Scientist: The binder covers a surface of bacterial ArsD, an arsenical resistance protein, where helices and loops flank a stretch of strand. These are the sequences.

Target: MSETNSMIRLYYMPQSFPCGPGSSCCGPVGQSEEELREYVVQLESSLPGVKIQPIDMSQKLNLGRDLPAIKLLNTFGAAACPIFVLGGDVVSMGPPSIPELAHLLQERLAGAGTRSGEAVKA

Starting minibinder: SPELEREFDRLMEEMKEEFGAEALQDMRDIFKAFKDQGPGGDYLMRMLLRLMRRELREKRRERRLRQHN

The predicted pose of the binder on its target:
């Protein structure tokens, strides 16, 4: 019997500047490598047993596994990123605060444990 | 929440003039999926509304710029 760590997929678009660098009309879109590292390091530190897998949405995606994120990207473009997916469910989209996201994930993981806990009939 | 559902419906009506039926249906499907998640879904519904408002503003801005070309 093996219990796997909870895997959270972090879908991101590499940072770009649609209005050109230095424009005040619109800022950069997507995430820098440093922003992604902060999400991974801080969330894994806050949530023991969680692994965060970053996925570059500008690369080839798996339609079966990545469909929830692909739908958001198709609908909203890079503004939907970063997208966090746990067990096929979107749990965050757009840049979250790390403390708020950690709280949401703690509640979701506690709920998942309860749901899968015990199915014994007396 | 009923408030989030009312705001979604209002925003969908405004977006009908700027977005095609396929895009509108995708937004409806996403909203329903977030509503069905239960306790955490309110946060996601609020984020969805924020993104929808941003998209509507961008579409209206693009139309204005095209009219002055």
């Amino acid at each position: 019997m093996s219990e796997t760590n909870s895997m959270i997929r972090l879908y991101y678009m590499p940072q770009s500047f649609p209005c050109g660098p230095g424009s005040s009309c619109c800022g950069p879109v997507g995430q820098s490598e440093e922003e992604l590292r902060e999400y991974v390091v801080q969330l894994e530190s806050s949530l023991p047993g969680v692994k965060i897998q970053p996925i570059d949405m500008s690369q080839k995606l798996n339609l079966g596994r990545d469909l929830p994120a692909i739908k958001l990207l198709n609908t909203f473009g890079a503004a939907a990123c970063p997208i966090f997916v746990l067990g096929g469910d979107v749990v965050s989209m757009g840049p979250p605060s790390i403390p708020e996201l950690a709280h949401l994930l703690q509640e979701r993981l506690a709920g998942a444990g309860t749901r899968s806990g015990e199915a014994v009939k007396a | 929440s009923p408030e989030l559902e009312r705001e979604f419906d209002r925003l969908m009506e405004e977006m009908k003039e700027e977005f095609g039926a396929e895009a509108l249906q995708d937004m409806r499907d996403i909203f329903k999926a977030f509503k069905d998640q239960g306790p955490g879904g309110d946060y996601l519904m609020r984020m969805l509304l924020r993104l929808m408002r941003r998209e509507l503003r961008e579409k209206r801005r693009e139309r204005r710029l095209r009219q002055h070309n």

Colleague: Its second and third helices lie against that surface. Every structure here, and every gain, loss or tie, is a computational estimate rather than a measurement. Each trial is compared with the parent, the best design so far.

Scientist: In the first trial, the binder's Leu48, in the third helix, goes to Tyr. Should that be avoided?

Colleague: Yes, predicted binding drops. Leu48 rests against the target's Phe76 and Met93, and the variant has no reliable placement. Tyrosine may be too bulky for this greasy spot.

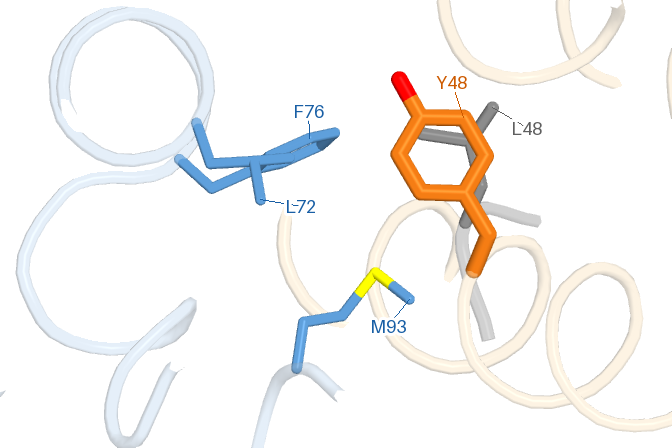
Leu48 to Tyr near the target's Leu72, Phe76 and Met93, with the old side chain gray, the new one orange and target residues blue. These views use one predicted model apiece and draw its polar contacts as dashes; the text counts only contacts that most of the models share.

Scientist: How do Gln37 to Trp, Tyr43 to Phe and Leu51 to Tyr together compare with the parent?

Colleague: They are predicted to underperform it. In the second helix, Gln37 hydrogen-bonds to the target's Arg108 and Val90 backbone. In the third, Tyr43 lies against target Glu100 and Leu104, and Leu51 nestles among Phe76, Ala79, Ala80 and Met93. The new pose is uncertain, and no single replacement can be blamed.

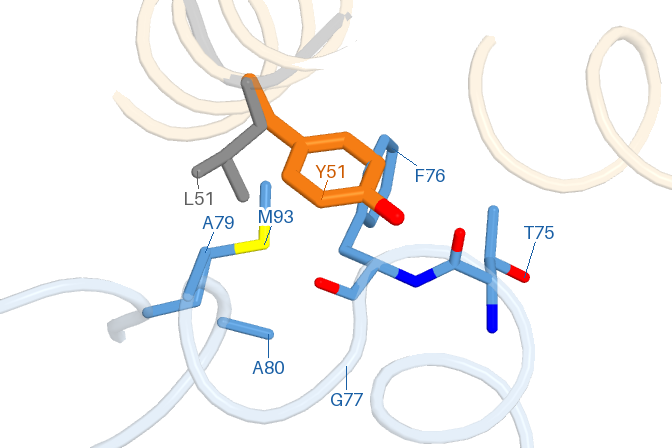
Leu51 to Tyr, overlaid on the parent's pose, near target Phe76, Ala79, Ala80 and Met93.

Scientist: Is a variant with Leu44 to Glu and Leu51 to Glu a weaker or stronger partner?

Colleague: Weaker, the prediction suggests, with no settled pose. Leu44, also in the third helix, covers the target's strand at Val90, Val91 and Ser92. Both leucines occupy largely nonpolar sites, where burying a carboxylate is probably costly.

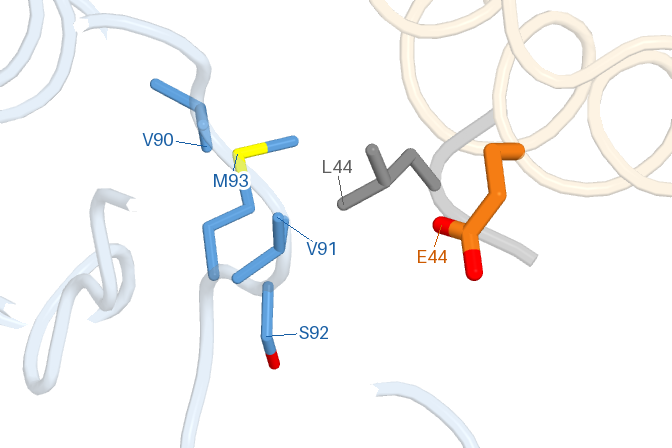
Leu44 to Glu beside target Val90, Val91, Ser92 and Met93.

Scientist: Does Gln37 to Ile alone reduce affinity?

Colleague: Yes, it reduces predicted affinity, and the placement becomes doubtful. Isoleucine's side chain cannot hydrogen-bond to the target's Val90 backbone or Arg108, which likely explains the loss.

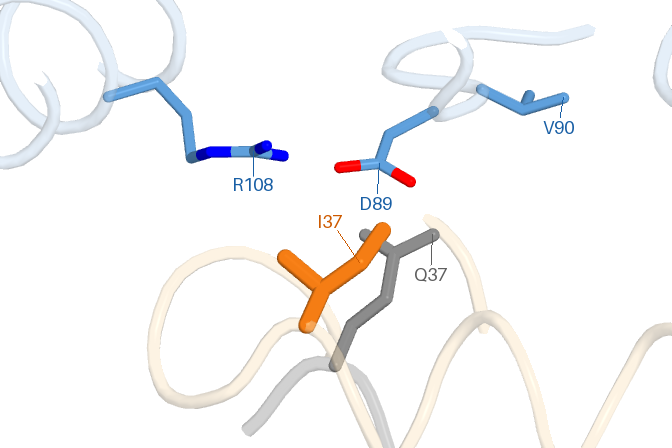
Gln37 to Ile near target Asp89, Val90 and Arg108.

Scientist: Should Phe34 to Ala, in the second helix, be avoided?

Colleague: No, it greatly boosts predicted binding, and this becomes the parent. Phe34 leans on the target's Val90 and Met93, whereas alanine makes no lasting contact. However, the binder's Tyr43 now lies against target Ser92 and hydrogen-bonds to it and to the Ser97 backbone. Removing the ring may let the binder settle differently.

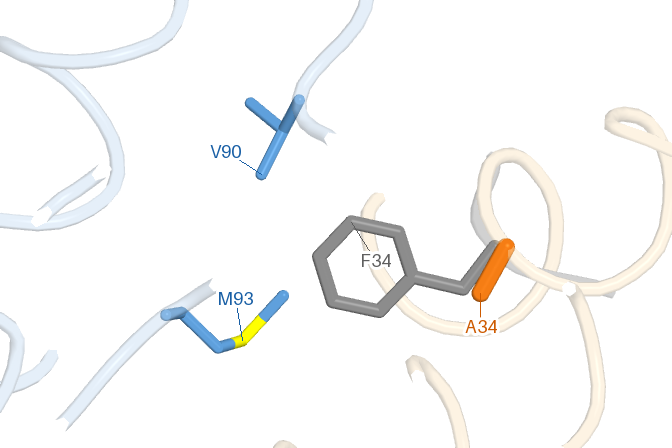
Phe34 to Ala beside target Val90 and Met93.

Scientist: How does Leu44 to Glu with Leu48 to Phe measure up?

Colleague: It is expected to fall far below the parent, and no dependable pose emerges. Leu44 covers the target's strand from Val90 to Met93, and Leu48 meets Phe76 and Met93. Charge at the former or bulk at the latter could be responsible.

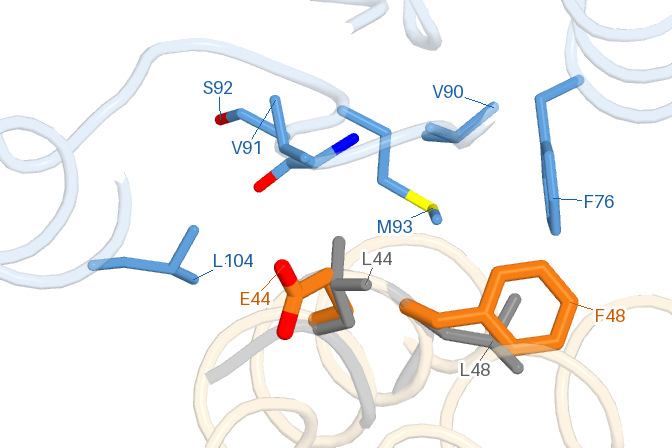
Leu44 to Glu and Leu48 to Phe, overlaid on the parent's pose, near target Phe76 and Val90 through Met93.

Scientist: Do Leu48 to Phe and Arg50 to Lys make a weaker or stronger partner?

Colleague: Much weaker, as modelled. Phe48 keeps the target's Phe76 and Met93 and also reaches Leu72. Further along the third helix, Arg50's hydrogen bond to the target's Pro95 backbone disappears, with lysine making no stable contact. The added packing does not rescue the pair, though either replacement could be at fault.

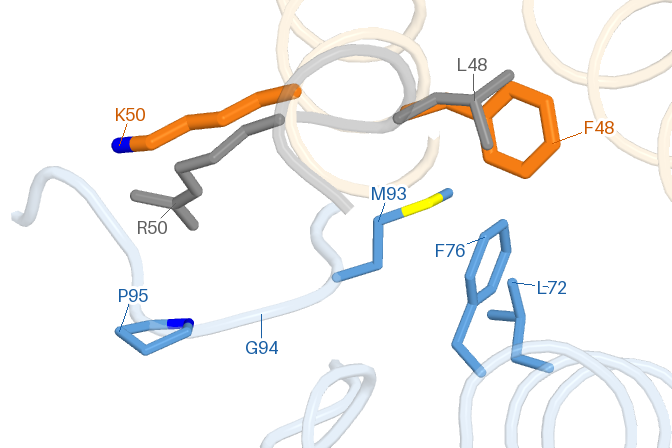
Leu48 to Phe and Arg50 to Lys near target Leu72, Phe76, Met93 and Pro95.

Scientist: Does Tyr43 to Phe on its own lower affinity?

Colleague: Yes, predicted affinity falls sharply. The ring still lies against the target's Ser92, Glu100 and Leu104 and adds Leu101, while the binder's Met47 gains target Pro96. But the hydrogen bonds to Ser92 and the Ser97 backbone are gone. Since only the hydroxyl is removed, it seems to matter more than the extra packing.

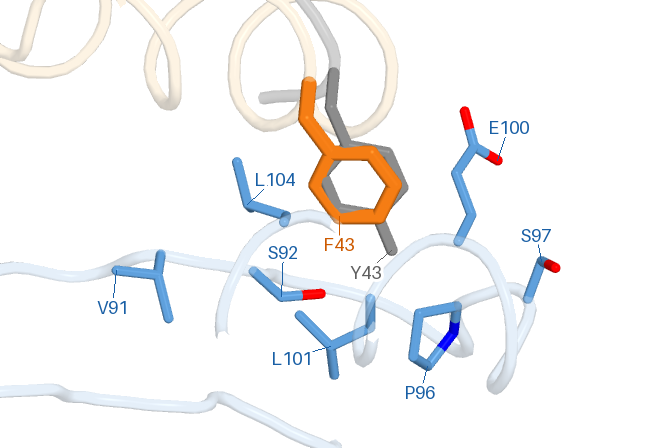
Tyr43 to Phe among target Ser92, Ser97, Glu100, Leu101 and Leu104.

Scientist: Should the combination of Tyr43 to Ala, Leu44 to Arg and Arg50 to Leu be avoided?

Colleague: Yes, computed binding drops steeply, and the binder's position is unresolved. This removes the tyrosine's ring and hydroxyl, puts charge on the target's strand and gives up the bond to its Pro95 backbone. Their separate costs are unknown.

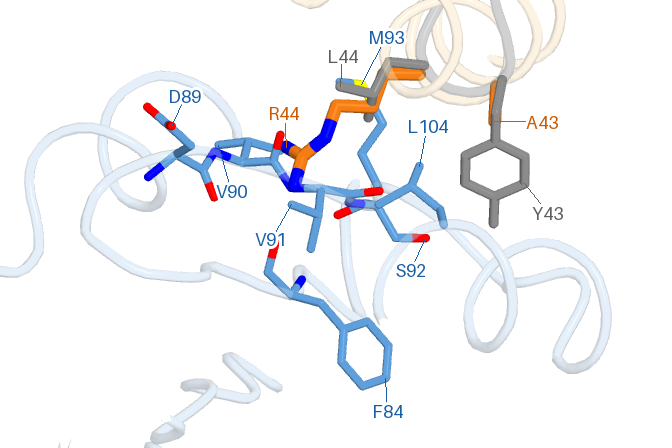
Tyr43 to Ala and Leu44 to Arg, overlaid on the parent's pose, near target Val90 through Met93 and Leu104.

Scientist: How does Tyr43 to Arg compare with the parent?

Colleague: It probably underperforms it, going by the prediction. Arginine only grazes the target's Val91, Ser92, Glu100, Leu101 and Leu104, without tyrosine's hydrogen bonds. The binder's Arg46 also loses its salt bridge to target Glu100. A flexible, charged chain seems a poor substitute for the hydroxyl-bearing ring.

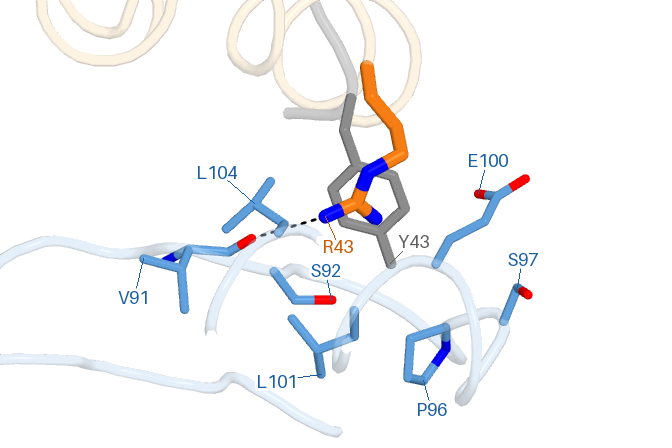
Tyr43 to Arg near target Ser92, Glu100, Leu101 and Leu104.

Scientist: With Met47 to Glu and Arg54 to His, both in the third helix, is the binder weaker or stronger?

Colleague: Weaker, it appears from the model. Met47 only brushes the target's Met93 and Pro95, while Glu47 sits against Met93 and hydrogen-bonds to its backbone and to Ser92. But the binder's Tyr43 loses its hold on Ser92, so glutamate may be competing with it. Position 54 skims target Ala79 either way.

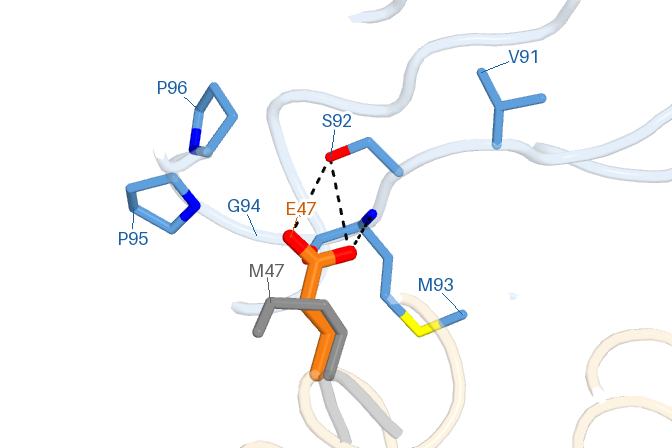
Met47 to Glu near target Ser92, Met93 and Pro95.

Scientist: Do Asp26 to Leu, Arg46 to Tyr and Arg50 to Tyr reduce affinity?

Colleague: Yes, expected affinity is far lower, with no trustworthy pose. Asp26, in the second helix, hardly reaches the target's Lys71 and Thr75. The arginines supply the salt bridge to target Glu100 and the bond to the Pro95 backbone, so losing them is a plausible cause, though not an isolated one.

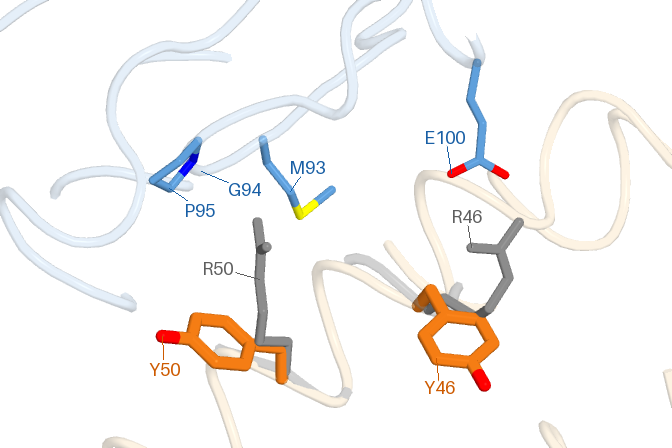
Arg50 to Tyr and Arg46 to Tyr, overlaid on the parent's pose, near target Pro95 and Glu100.

Scientist: Should Leu51 to Asp with Arg54 to Lys be avoided?

Colleague: Yes, modelled binding drops heavily and the pose is uncertain. Lysine keeps the charge at a position that scarcely meets the target's Ala79. I suspect the aspartate more, since it brings charge into the nonpolar patch of Phe76, Ala79, Ala80 and Met93.

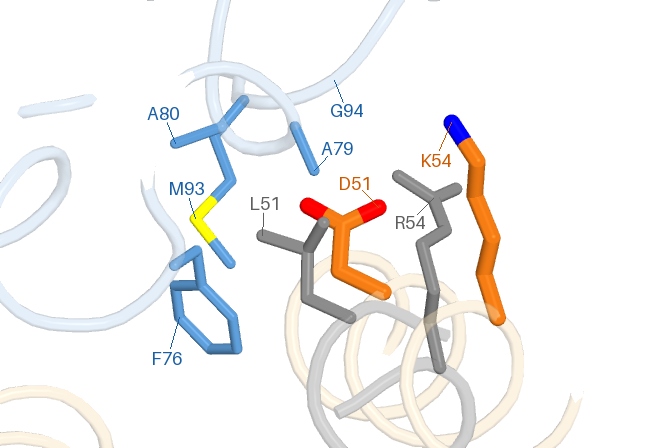
Leu51 to Asp and Arg54 to Lys near target Phe76, Ala79, Ala80 and Met93.

Scientist: How do Ala34 to Phe, Gln37 to Arg and Leu48 to Thr fare against the parent?

Colleague: They are predicted to outperform it, and all three carry forward. Phe34 again meets the target's Val90 and Met93. Arg37 keeps the Val90 backbone bond, but trades the bond to Arg108 for an awkward closeness of positive charges. Thr48 keeps Met93 and leaves Phe76, which the binder's Ile30 now reaches, while Tyr43 loses its bond to the target's Ser97 backbone. A smaller residue at 48 may help accommodate Phe34, but no replacement can take the credit alone.

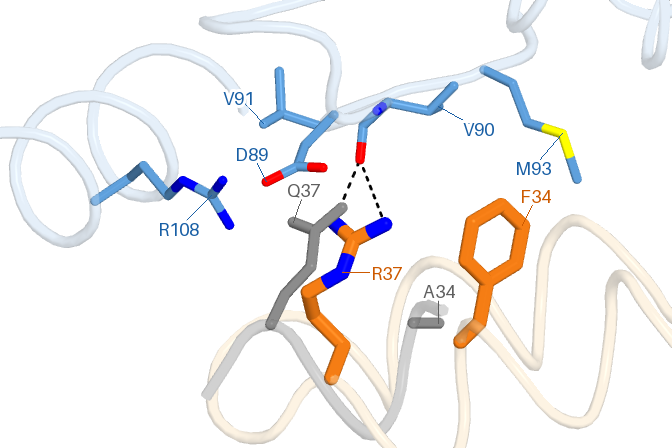
Gln37 to Arg and Ala34 to Phe near target Val90, Met93 and Arg108.

Scientist: Is the Arg50 to Ala variant a weaker or stronger partner?

Colleague: Far weaker, by the prediction. In this parent Arg50 makes only glancing contact with the target's Pro95, and alanine has no persistent contact. So small a difference does not explain so large a loss.

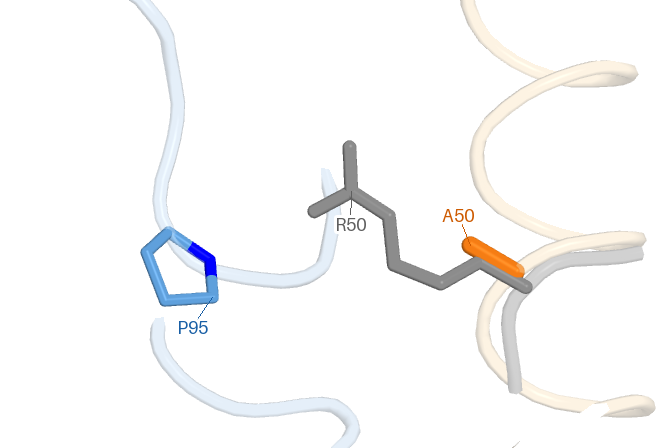
Arg50 to Ala beside target Pro95.

Scientist: Do Phe34 to Leu, Arg37 to Ile and Leu51 to Trp lower affinity?

Colleague: Yes, computed affinity falls greatly, and the binder has no convincing placement. Leucine offers the target's Val90 and Met93 less surface, isoleucine cannot keep the Val90 backbone bond, and tryptophan may crowd the patch around Phe76. Any of these could contribute.

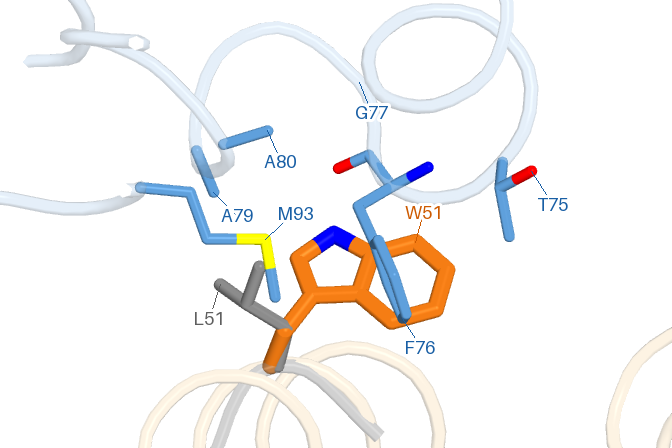
Leu51 to Trp, overlaid on the parent's pose, near target Phe76, Ala79, Ala80 and Met93.

Scientist: Should Arg37 to Glu be avoided?

Colleague: Yes, predicted binding drops a long way. Glutamate might seem a natural partner for the target's Arg108, but it forms no salt bridge and merely brushes Val90, losing the backbone bond. The binder's Glu55 also leaves target Phe76. Donating a hydrogen bond apparently matters more here than complementing the charge.

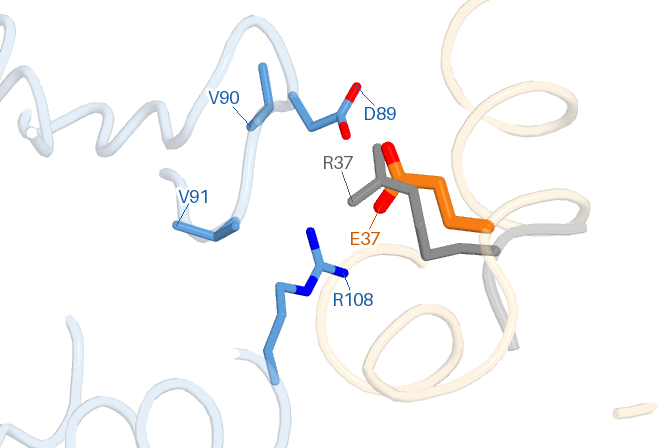
Arg37 to Glu near target Asp89, Val90 and Arg108.

Scientist: How do Asp9 to Ala, Arg37 to Met and Tyr43 to Phe compare with the parent?

Colleague: They are expected to do far worse, with the pose left in doubt. Asp9, in the first helix, has no regular target contact. Methionine cannot donate a bond to the target's Val90 backbone, and phenylalanine lacks the hydroxyl near Ser92, so those replacements are the likelier causes.

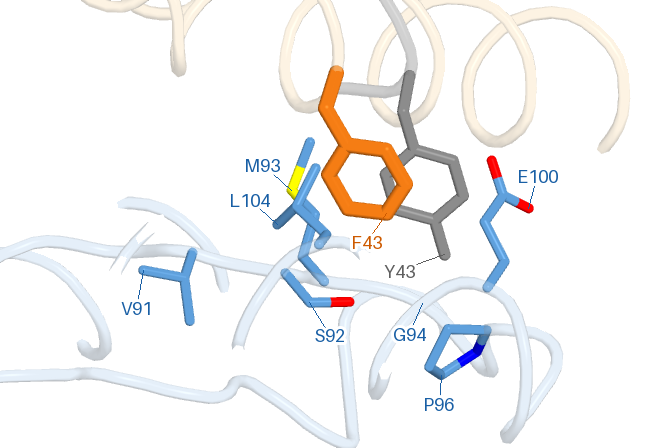
Tyr43 to Phe near target Ser92, Glu100 and Leu104.

Scientist: Does Asp9 to Ala with Arg54 to His give a weaker or stronger partner?

Colleague: Stronger, the model suggests, and both are kept. Position 9 stays off the target, and His54 rests on target Ala79 as arginine does. The binder's Arg50 regains its bond to the Pro95 backbone, while its Met27 loses target Thr75. That regained bond may help, but the contacts do not show which replacement is responsible.

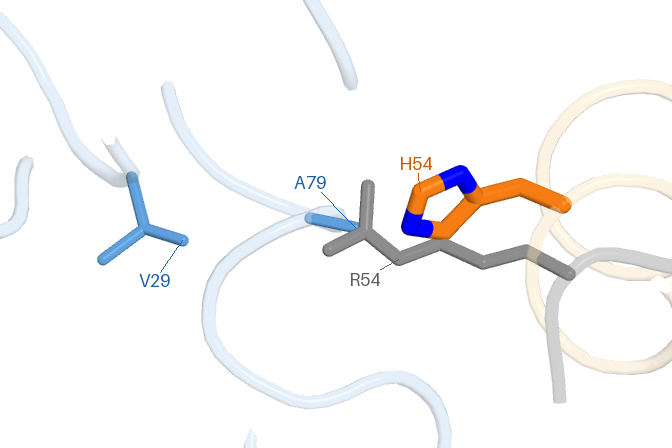
Arg54 to His near target Val29 and Ala79.

Scientist: Which design is best overall?

Colleague: That one, with a confidently modelled interface and predicted binding far above the start. It carries Asp9 to Ala, Gln37 to Arg, Leu48 to Thr and Arg54 to His, with Phe34 restored.

Final design: SPELEREFARLMEEMKEEFGAEALQDMRDIFKAFKDRGPGGDYLMRMTLRLMRHELREKRRERRLRQHN

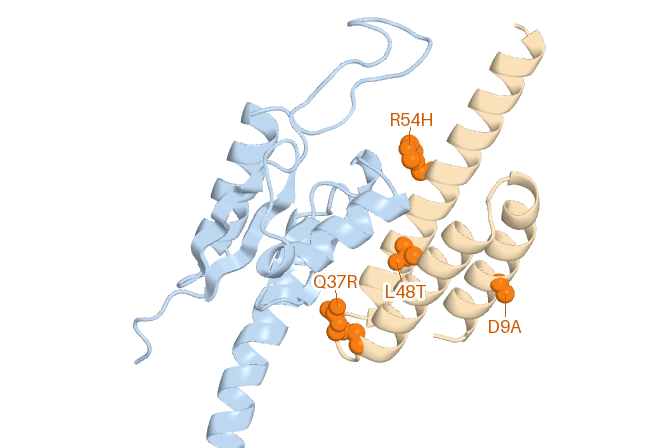
The final complex, with the target pale blue, the binder pale orange and side chains that differ from the start as orange spheres.

Scientist: What does this target want from a binder?

Colleague: The predictions favor nonpolar cover for its Phe76, Met93 and neighbouring strand, supplied by the binder's Met27, Ile30, Phe34, Leu44, Met47, Leu51 and Met52. Position 34 depends on context: alanine improves the starting design, yet phenylalanine returns alongside Arg37 and Thr48.

Around that core, they favor a hydrogen-bond donor, Gln or Arg, at binder position 37 for the target's Val90 backbone, and tyrosine at 43 for Ser92. They also favor arginine at 50 beside Pro95 and, less certainly, at 46 for Glu100.

They disfavor Ile or Glu at 37, losing the hydroxyl at 43, and aromatic bulk at 48. Charge at 44, 47 or 51 and large rings at 51 also look best avoided, though that evidence comes only from combined replacements.